Q: What is the target, and where does the binder sit on it? These are the starting sequences.

Target: MKALGHPVRLCIVRGLIRQEGLNVSQLQSCLEKPQSTISQHLAKLRAAGIIAGERQGLEVYYRVISAEARKVVEALFK

Nanobody binder: QVQLVESGGGLVQVGGSLRLSCVVSGSNFSSALVGWYRQAPGKRREMVADIFSDGSTNYAGSVKGRFTISRDNAKKTSYLQMNNVKPEDTGVYYCRLNYRDSYWGQGTQVTVSS

Computed backbone of the complex, before any changes:
């Protein structure tokens, strides 16, 4: 839950709930942040067990794996 | 080092039942999202069911009410109970484990015959 205490990470999780399977470039285009900044937030979310990545070729695609995080985000953004 | 082993596949008659198992080693199973997927010849792999670490579940519309996903964290095992099977359920069934990374088993064949 602490990993969701950042506006960018909260937005990332919201985006992944809406559209499962986004890569860094797709998230960057929506959030208007440098790719390196998005990657750092993804690493924190992954380490916290909120998301998981799957490599498909040269890209990594992410999905939300935490039921708790999903419930929190859904409650905030109905 | 993460291994997923599916078992329980085979031949089943239309309307029958089959139970698949996925045993996981080398990962934090209790914190993972576990999924079952299937792939029919010439088609894309599709989600069948997911079960989160808190026990909450999601199902594809085509299997809802017929299939039940469950997990036993002590045994590091997920089950897929397939009831009232139909010809369109034929395919290779894959177990998927999601914790930081995604891992797949090698699959188990399910064939529904009339």
């Amino acid at each position: 839950m602490k990993a969701l205490g950042h506006p960018v990470r909260l937005c990332i999780v919201r985006g992944l709930i809406r559209q499962e399977g986004l890569n860094v470039s797709q998230l960057q285009s929506c959030l208007e942040k440098p790719q390196s900044t998005i990657s750092q937030h993804l690493a924190k979310l992954r380490a916290a067990g909120i998301i998981a990545g799957e490599r498909q070729g040269l890209e990594v695609y992410y999905r939300v794996i935490s039921a708790e995080a999903r419930k929190v985000v859904e409650a905030l953004f109905k | 080092q993460v291994q997923l082993v599916e078992s329980g596949g085979g031949l089943v008659q239309v309307g029958g039942s089959l139970r698949l198992s996925c045993v996981v080693s080398g990962s934090n199973f209790s914190s993972a999202l576990v999924g079952w997927y299937r792939q029919a010849p010439g088609k894309r792999r599709e989600m069948v069911a997911d079960i989160f670490s808190d026990g909450s579940t999601n199902y594809a519309g085509s299997v809802k009410g017929r299939f039940t996903i469950s997990r036993d964290n002590a045994k590091k095992t997920s089950y897929l109970q397939m009831n009232n099977v139909k010809p369109e359920d034929t395919g290779v069934y894959y177990c998927r484990l999601n914790y930081r990374d995604s891992y797949w088993g090698q699959g188990t064949q399910v064939t529904v015959s009339s």

A: The target is a winged helix-turn-helix transcriptional regulator from Bacillota, possibly just one domain. Its site combines a strand edge at Gly53, a hydrophobic patch around Ile65 and Ala67, basic Arg46, Arg63 and Lys71, and acidic Glu20 and Glu54. Every structure and binding effect here is computed rather than measured. Numbering runs sequentially along each chain, without an antibody scheme. Each variant is built on the best design so far, the template.

Q: Does the Asn98Glu variant bind more tightly than the starting nanobody?

A: Yes, it is predicted to bind more tightly, and it becomes the template. In the binder's CDR3 loop, Asn98 only grazes target Ala52, Arg63 and Ile65. Glutamate rests against the latter two and forms a salt bridge with Arg63, so its extra reach and negative charge probably both help. Binder Ser102 also gains a hydrogen bond to target Glu54.

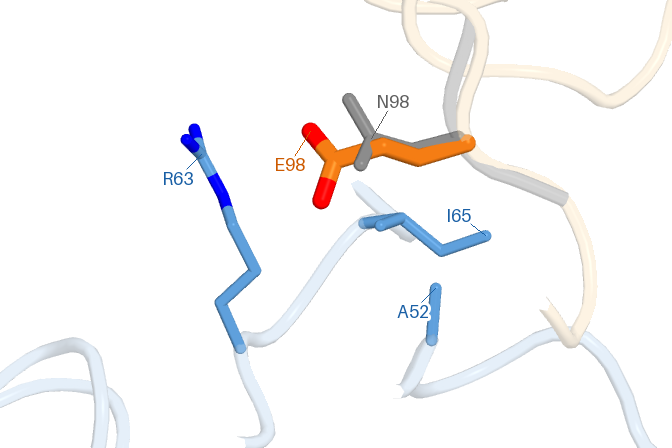
Asn98Glu, with the old side chain gray, the new one orange, and target Ala52, Arg63 and Ile65 blue. Here and below, any dashes link polar atoms that lie close in one sampled model; the discussion ignores those that don't recur across predictions.

Q: Does Phe52Gly/Arg100Ser gain or lose affinity?

A: It loses a great deal of predicted affinity. In the template, CDR2's Phe52 covers target Ile65, Ser66 and Ala67, while Arg100 hydrogen-bonds to target Arg46, Ala47 and Gly53. The variant cannot be placed reliably. Shrinking two large side chains probably costs packing, though their shares are unknown.

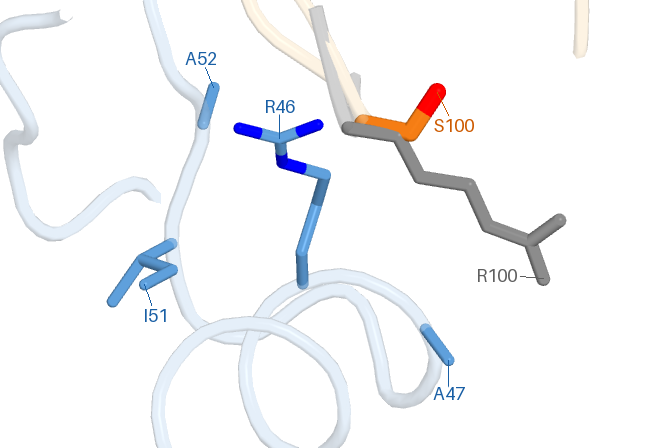
Arg100Ser overlaid on the template's pose, near target Arg46 and Ala47.

Q: How should Asp54Pro/Asp101Ile rank against the template?

A: Far below it in predicted binding. Binder Asp54 pairs with target Lys71, and binder Asp101 with target Arg46. Neither replacement can form a salt bridge, and proline may also distort CDR2. With no dependable model of the complex, these remain inferences.

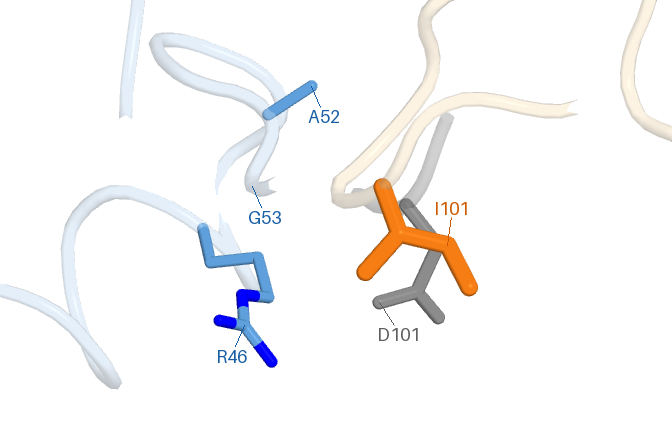
Asp101Ile overlaid on the template's pose, near target Arg46, Ala52 and Gly53.

Q: Is the nanobody a worse binder after Ser30Gly/Glu98Gly?

A: Yes, it is expected to bind far worse. Ser30 in CDR1 has no lasting target contact, whereas Glu98 supplies packing and a salt bridge to target Arg63. Losing the glutamate is the likelier cause, but two glycines could also loosen the loops, and the variant's placement is uncertain.

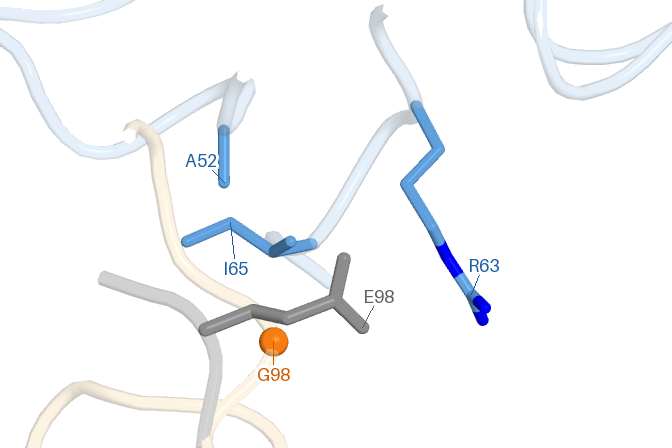
Glu98Gly overlaid on the template's pose, near target Ala52, Arg63 and Ile65.

Q: Does Phe52Tyr/Arg100Ser/Ser102Phe bind more tightly?

A: No, much less tightly in the prediction. The template's Phe52 lies on the hydrophobic patch, while its Arg100 and Ser102 pair backbone to backbone with target Gly53. Ser102 also hydrogen-bonds to target Glu54. A bulky phenylalanine might disturb that pairing, but no clear binding mode emerges and no mutation can be singled out.

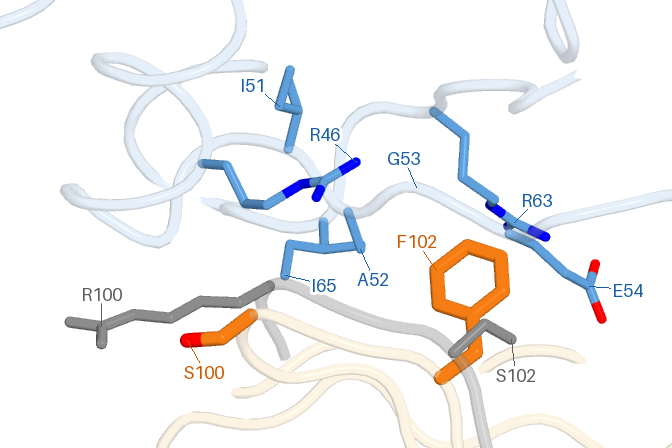
Arg100Ser/Ser102Phe near target Arg46, Gly53 and Glu54.

Q: What happens to affinity with Leu33Tyr/Phe52Asp?

A: Predicted affinity falls sharply. Leu33 in CDR1 and Phe52 in CDR2 both lean on target Ile65. Aspartate puts a charge where a ring covered nonpolar surface, and tyrosine may fit poorly in leucine's place. Either could explain why the variant finds no convincing position.

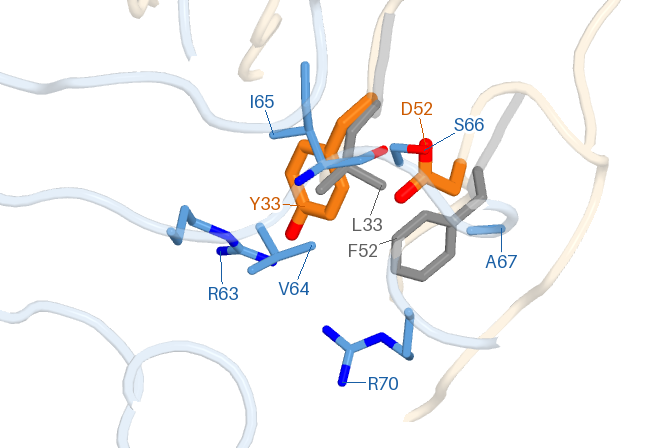
Leu33Tyr/Phe52Asp overlaid on the template's pose, near target Arg63, Ile65 and Ala67.

Q: Where does Glu98Met/Asp101Leu rank?

A: Below the template in predicted binding. Met98 still lies against target Arg63, but without the salt bridge or the contact with target Ile65. Leu101 merely brushes target Arg46, the aspartate's former partner. Hydrogen bonds from binder Arg100 to target Arg46 and binder Ser102 to target Glu54 also disappear. Hydrophobic bulk seems a poor substitute for this pair of charges.

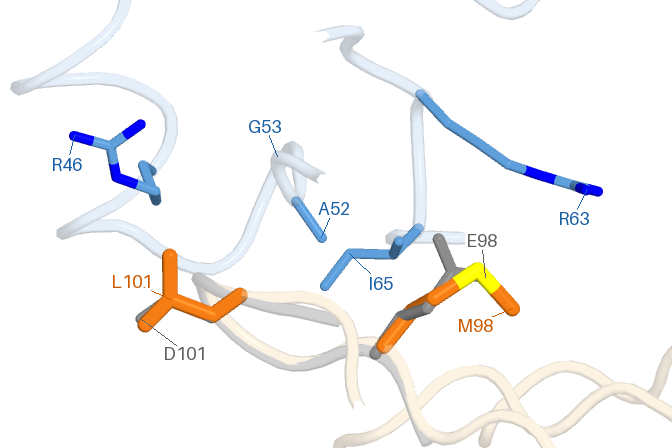
Glu98Met/Asp101Leu near target Arg46, Arg63 and Ile65.

Q: Does Tyr99Leu/Arg100Met make a worse binder?

A: Yes, a far worse one, as modelled. Binder Tyr99 only skims target Gly49, Ala52 and Ile65, while Arg100 packs and hydrogen-bonds around target Arg46 and Ala47. Methionine lacks arginine's polar tip, and leucine might reshape the loop, but there is no trustworthy structure to distinguish these possibilities.

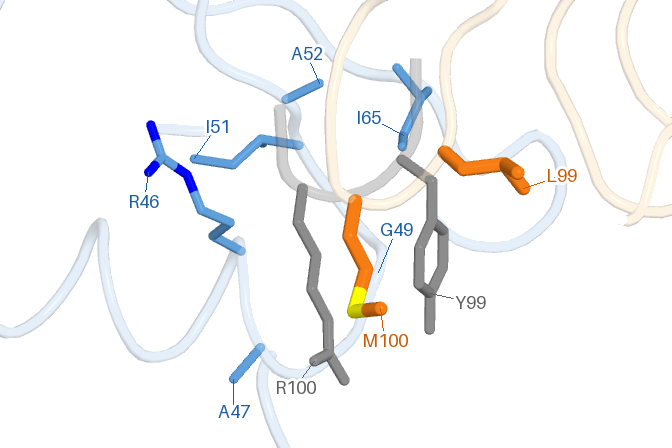
Tyr99Leu/Arg100Met near target Arg46, Ala47 and Gly49.

Q: Is binding tighter with Asp50Gln/Arg96Tyr?

A: No, it is predicted to be much weaker. Binder Asp50 forms a salt bridge with target Arg63, and binder Arg96 with target Glu54. Both charges go, which presumably outweighs any relief of repulsion between Arg96 and target Arg63. The new contacts cannot be assigned.

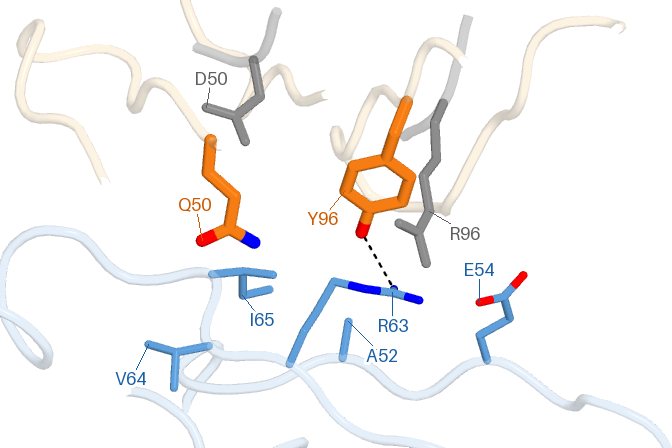
Asp50Gln/Arg96Tyr near target Glu54 and Arg63.

Q: Does Phe52Tyr/Arg100Gln gain or lose affinity?

A: It gains predicted affinity, and both mutations join Glu98 in the template. Tyr52 covers the same patch as phenylalanine. Gln100 keeps the packing on target Arg46 and the backbone pairing with target Gly53, but gives up the hydrogen bonds to Arg46 and Ala47. These contacts do not explain the gain. Less positive charge beside Arg46 might help, although serine and methionine also remove that charge in combinations that fare badly.

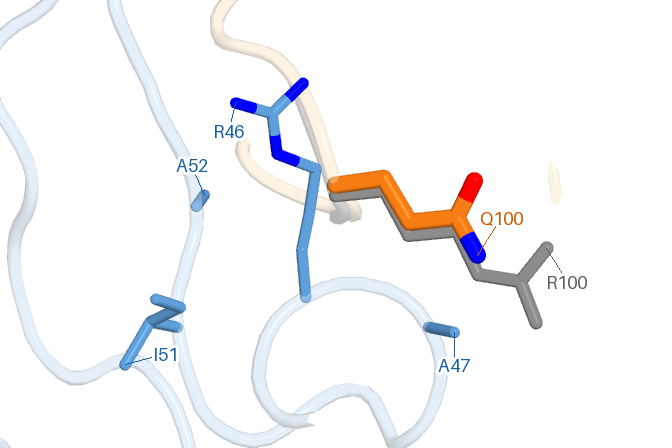
Arg100Gln near target Arg46, Ala47, Ile51 and Ala52.

Q: How does Tyr99Glu rank against this template?

A: Far below it in computed binding, with no reliable placement. Tyrosine's light contacts with target Gly49, Ala52 and Ile65 do not account for so large an effect from one mutation. The ring may support CDR3's shape, or a charge may be unwelcome in these largely nonpolar surroundings.

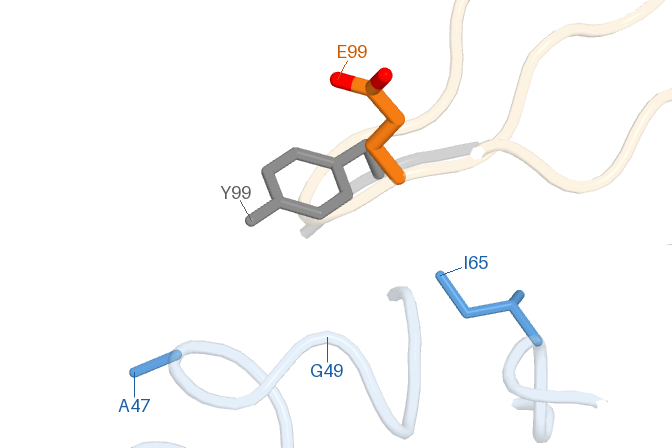
Tyr99Glu near target Ala47, Gly49 and Ile65.

Q: Is the binder worse after Leu33Arg/Arg96Lys/Ser102Thr?

A: No, it is predicted to bind better, and all three mutations enter the template. Arg33 retains leucine's contact with target Ile65, adding a salt bridge to target Glu20 and a hydrogen bond to the backbone of target Val64. Lys96 loses the salt bridge to target Glu54, and both new basic residues sit near the like-charged target Arg63. Thr102 loses serine's hydrogen bond to Glu54 but still rests on it, and adds a hydrogen bond to target Gly53. The new bonds plausibly outweigh the costs, though no single mutation can take the credit.

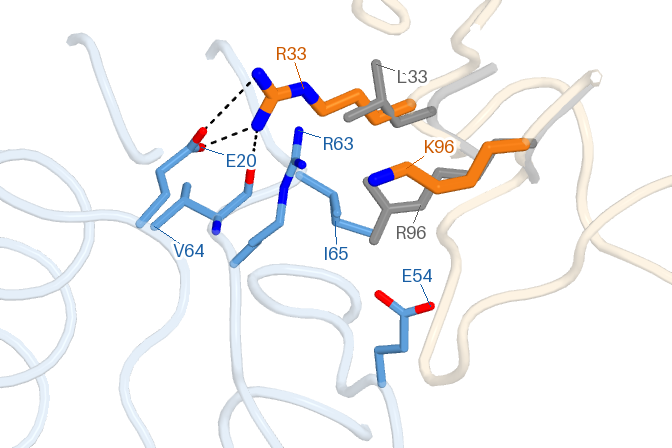
Leu33Arg/Arg96Lys near target Glu20, Glu54, Arg63, Val64 and Ile65.

Q: Does Tyr52Gln/Ser56Asn/Tyr99Asp bind more tightly?

A: No, predicted binding is far weaker. The variant loses the ring over target Ile65, Ser66 and Ala67, and again puts an acid at binder position 99. Either seems a likelier cause than replacing Ser56, which hardly reaches target Ala67, but the bound arrangement is too uncertain to tell.

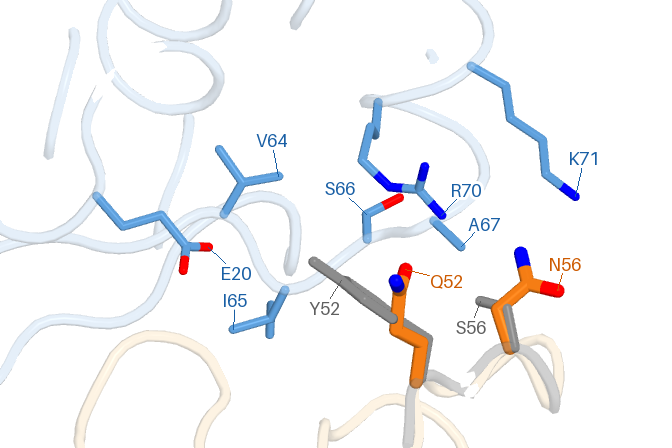
Tyr52Gln/Ser56Asn overlaid on the template's pose, near target Ile65, Ser66 and Ala67.

Q: Is affinity gained or lost with Arg33Asn?

A: Much of the predicted affinity is lost, along with any well-defined placement. Asparagine is neutral and probably too short to replace arginine's bonds to target Glu20 and Val64. Leucine also lacks those bonds yet serves in earlier templates, so a nonpolar stretch against target Ile65 may matter too.

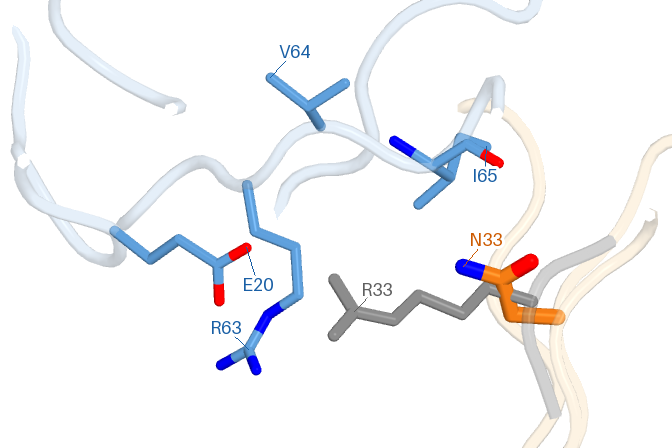
Arg33Asn near target Glu20, Arg63, Val64 and Ile65.

Q: Where should Gln100Thr/Asp101Glu/Thr102Leu be ranked?

A: Far below the template, by prediction. This CDR3 segment pairs with target Gly53 and forms the salt bridge to target Arg46. Glutamate preserves the charge but lengthens the side chain, Thr100 branches near the backbone, and Leu102 has no hydroxyl. Any of these could upset the fit, and no credible complex shows which.

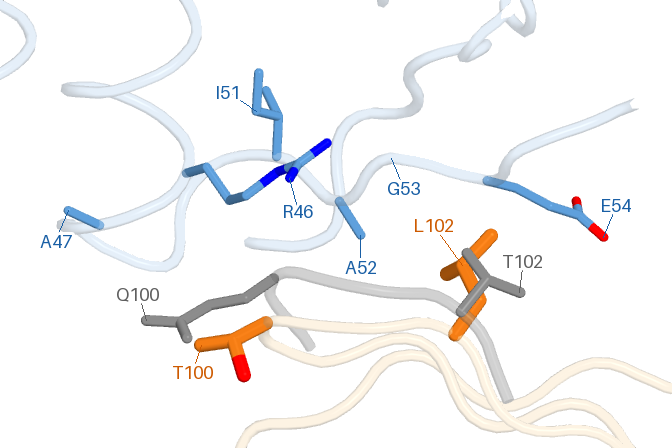
Gln100Thr/Thr102Leu near target Arg46, Gly53 and Glu54.

Q: Is Ser31Val/Tyr52Gln a worse binder than the template?

A: Yes, it is computed to bind far worse. Val31 loses serine's faint contact with target Ile65, and Gln52 touches only Ala67 of the target patch that tyrosine covered. Binder Asp50 also loses its salt bridge to target Arg63, and Glu98 its packing on that residue. The ring may help seat neighbouring contacts, though valine could contribute to the loss.

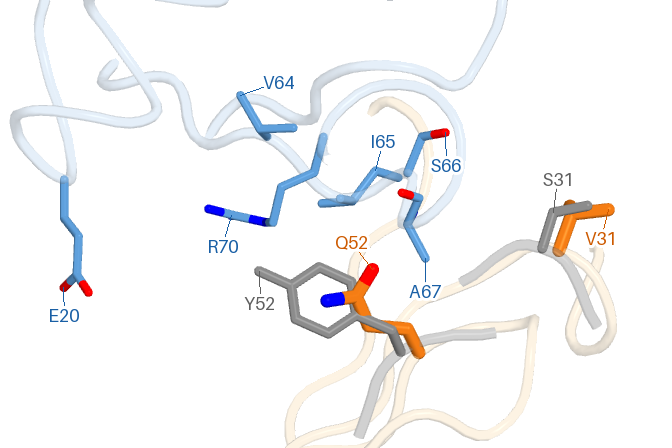
Ser31Val/Tyr52Gln near target Ile65, Ser66 and Ala67.

Q: Which design comes out best overall?

A: The one carrying Leu33Arg/Phe52Tyr/Arg96Lys/Asn98Glu/Arg100Gln/Ser102Thr. It is predicted to bind far better than the starting nanobody, with moderate confidence in its interface.

Its sequence: QVQLVESGGGLVQVGGSLRLSCVVSGSNFSSARVGWYRQAPGKRREMVADIYSDGSTNYAGSVKGRFTISRDNAKKTSYLQMNNVKPEDTGVYYCKLEYQDTYWGQGTQVTVSS

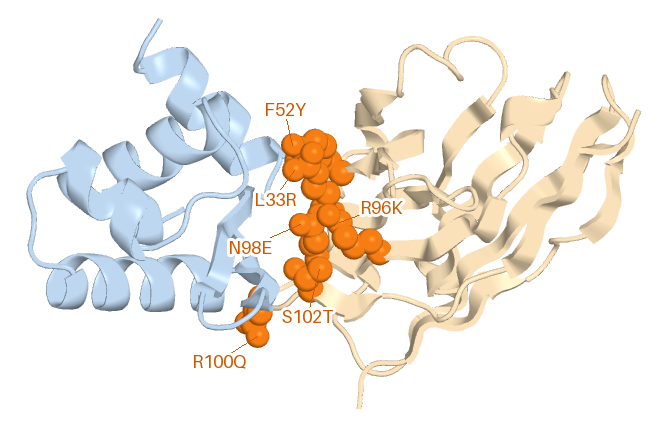
The whole final complex, with the target pale blue, the binder pale orange and side chains that differ from the start as orange spheres.

Q: What does this target want from a binder?

A: The predictions favor acids facing its basic residues: binder Asp50 and Glu98 at target Arg63, binder Asp54 at target Lys71, and binder Asp101 at target Arg46. Around target Ile65, they favor an aromatic ring at binder position 52 and arginine at 33, whose stem can pack while its tip reaches target Glu20. Along target Gly53, they favor backbone pairing, with glutamine at binder position 100 and a small hydroxyl side chain at 102. The binder's framework residues Tyr37 and Trp104, never varied, add hydrogen bonds to target Arg63 and Glu54, respectively.

They disfavor asparagine at binder position 33 and an acid in place of Tyr99, however light that tyrosine's contacts look. On evidence from combined mutations only, they also disfavor neutralizing the interface acids, removing the ring at 52 and putting a bulky hydrophobic residue at 102.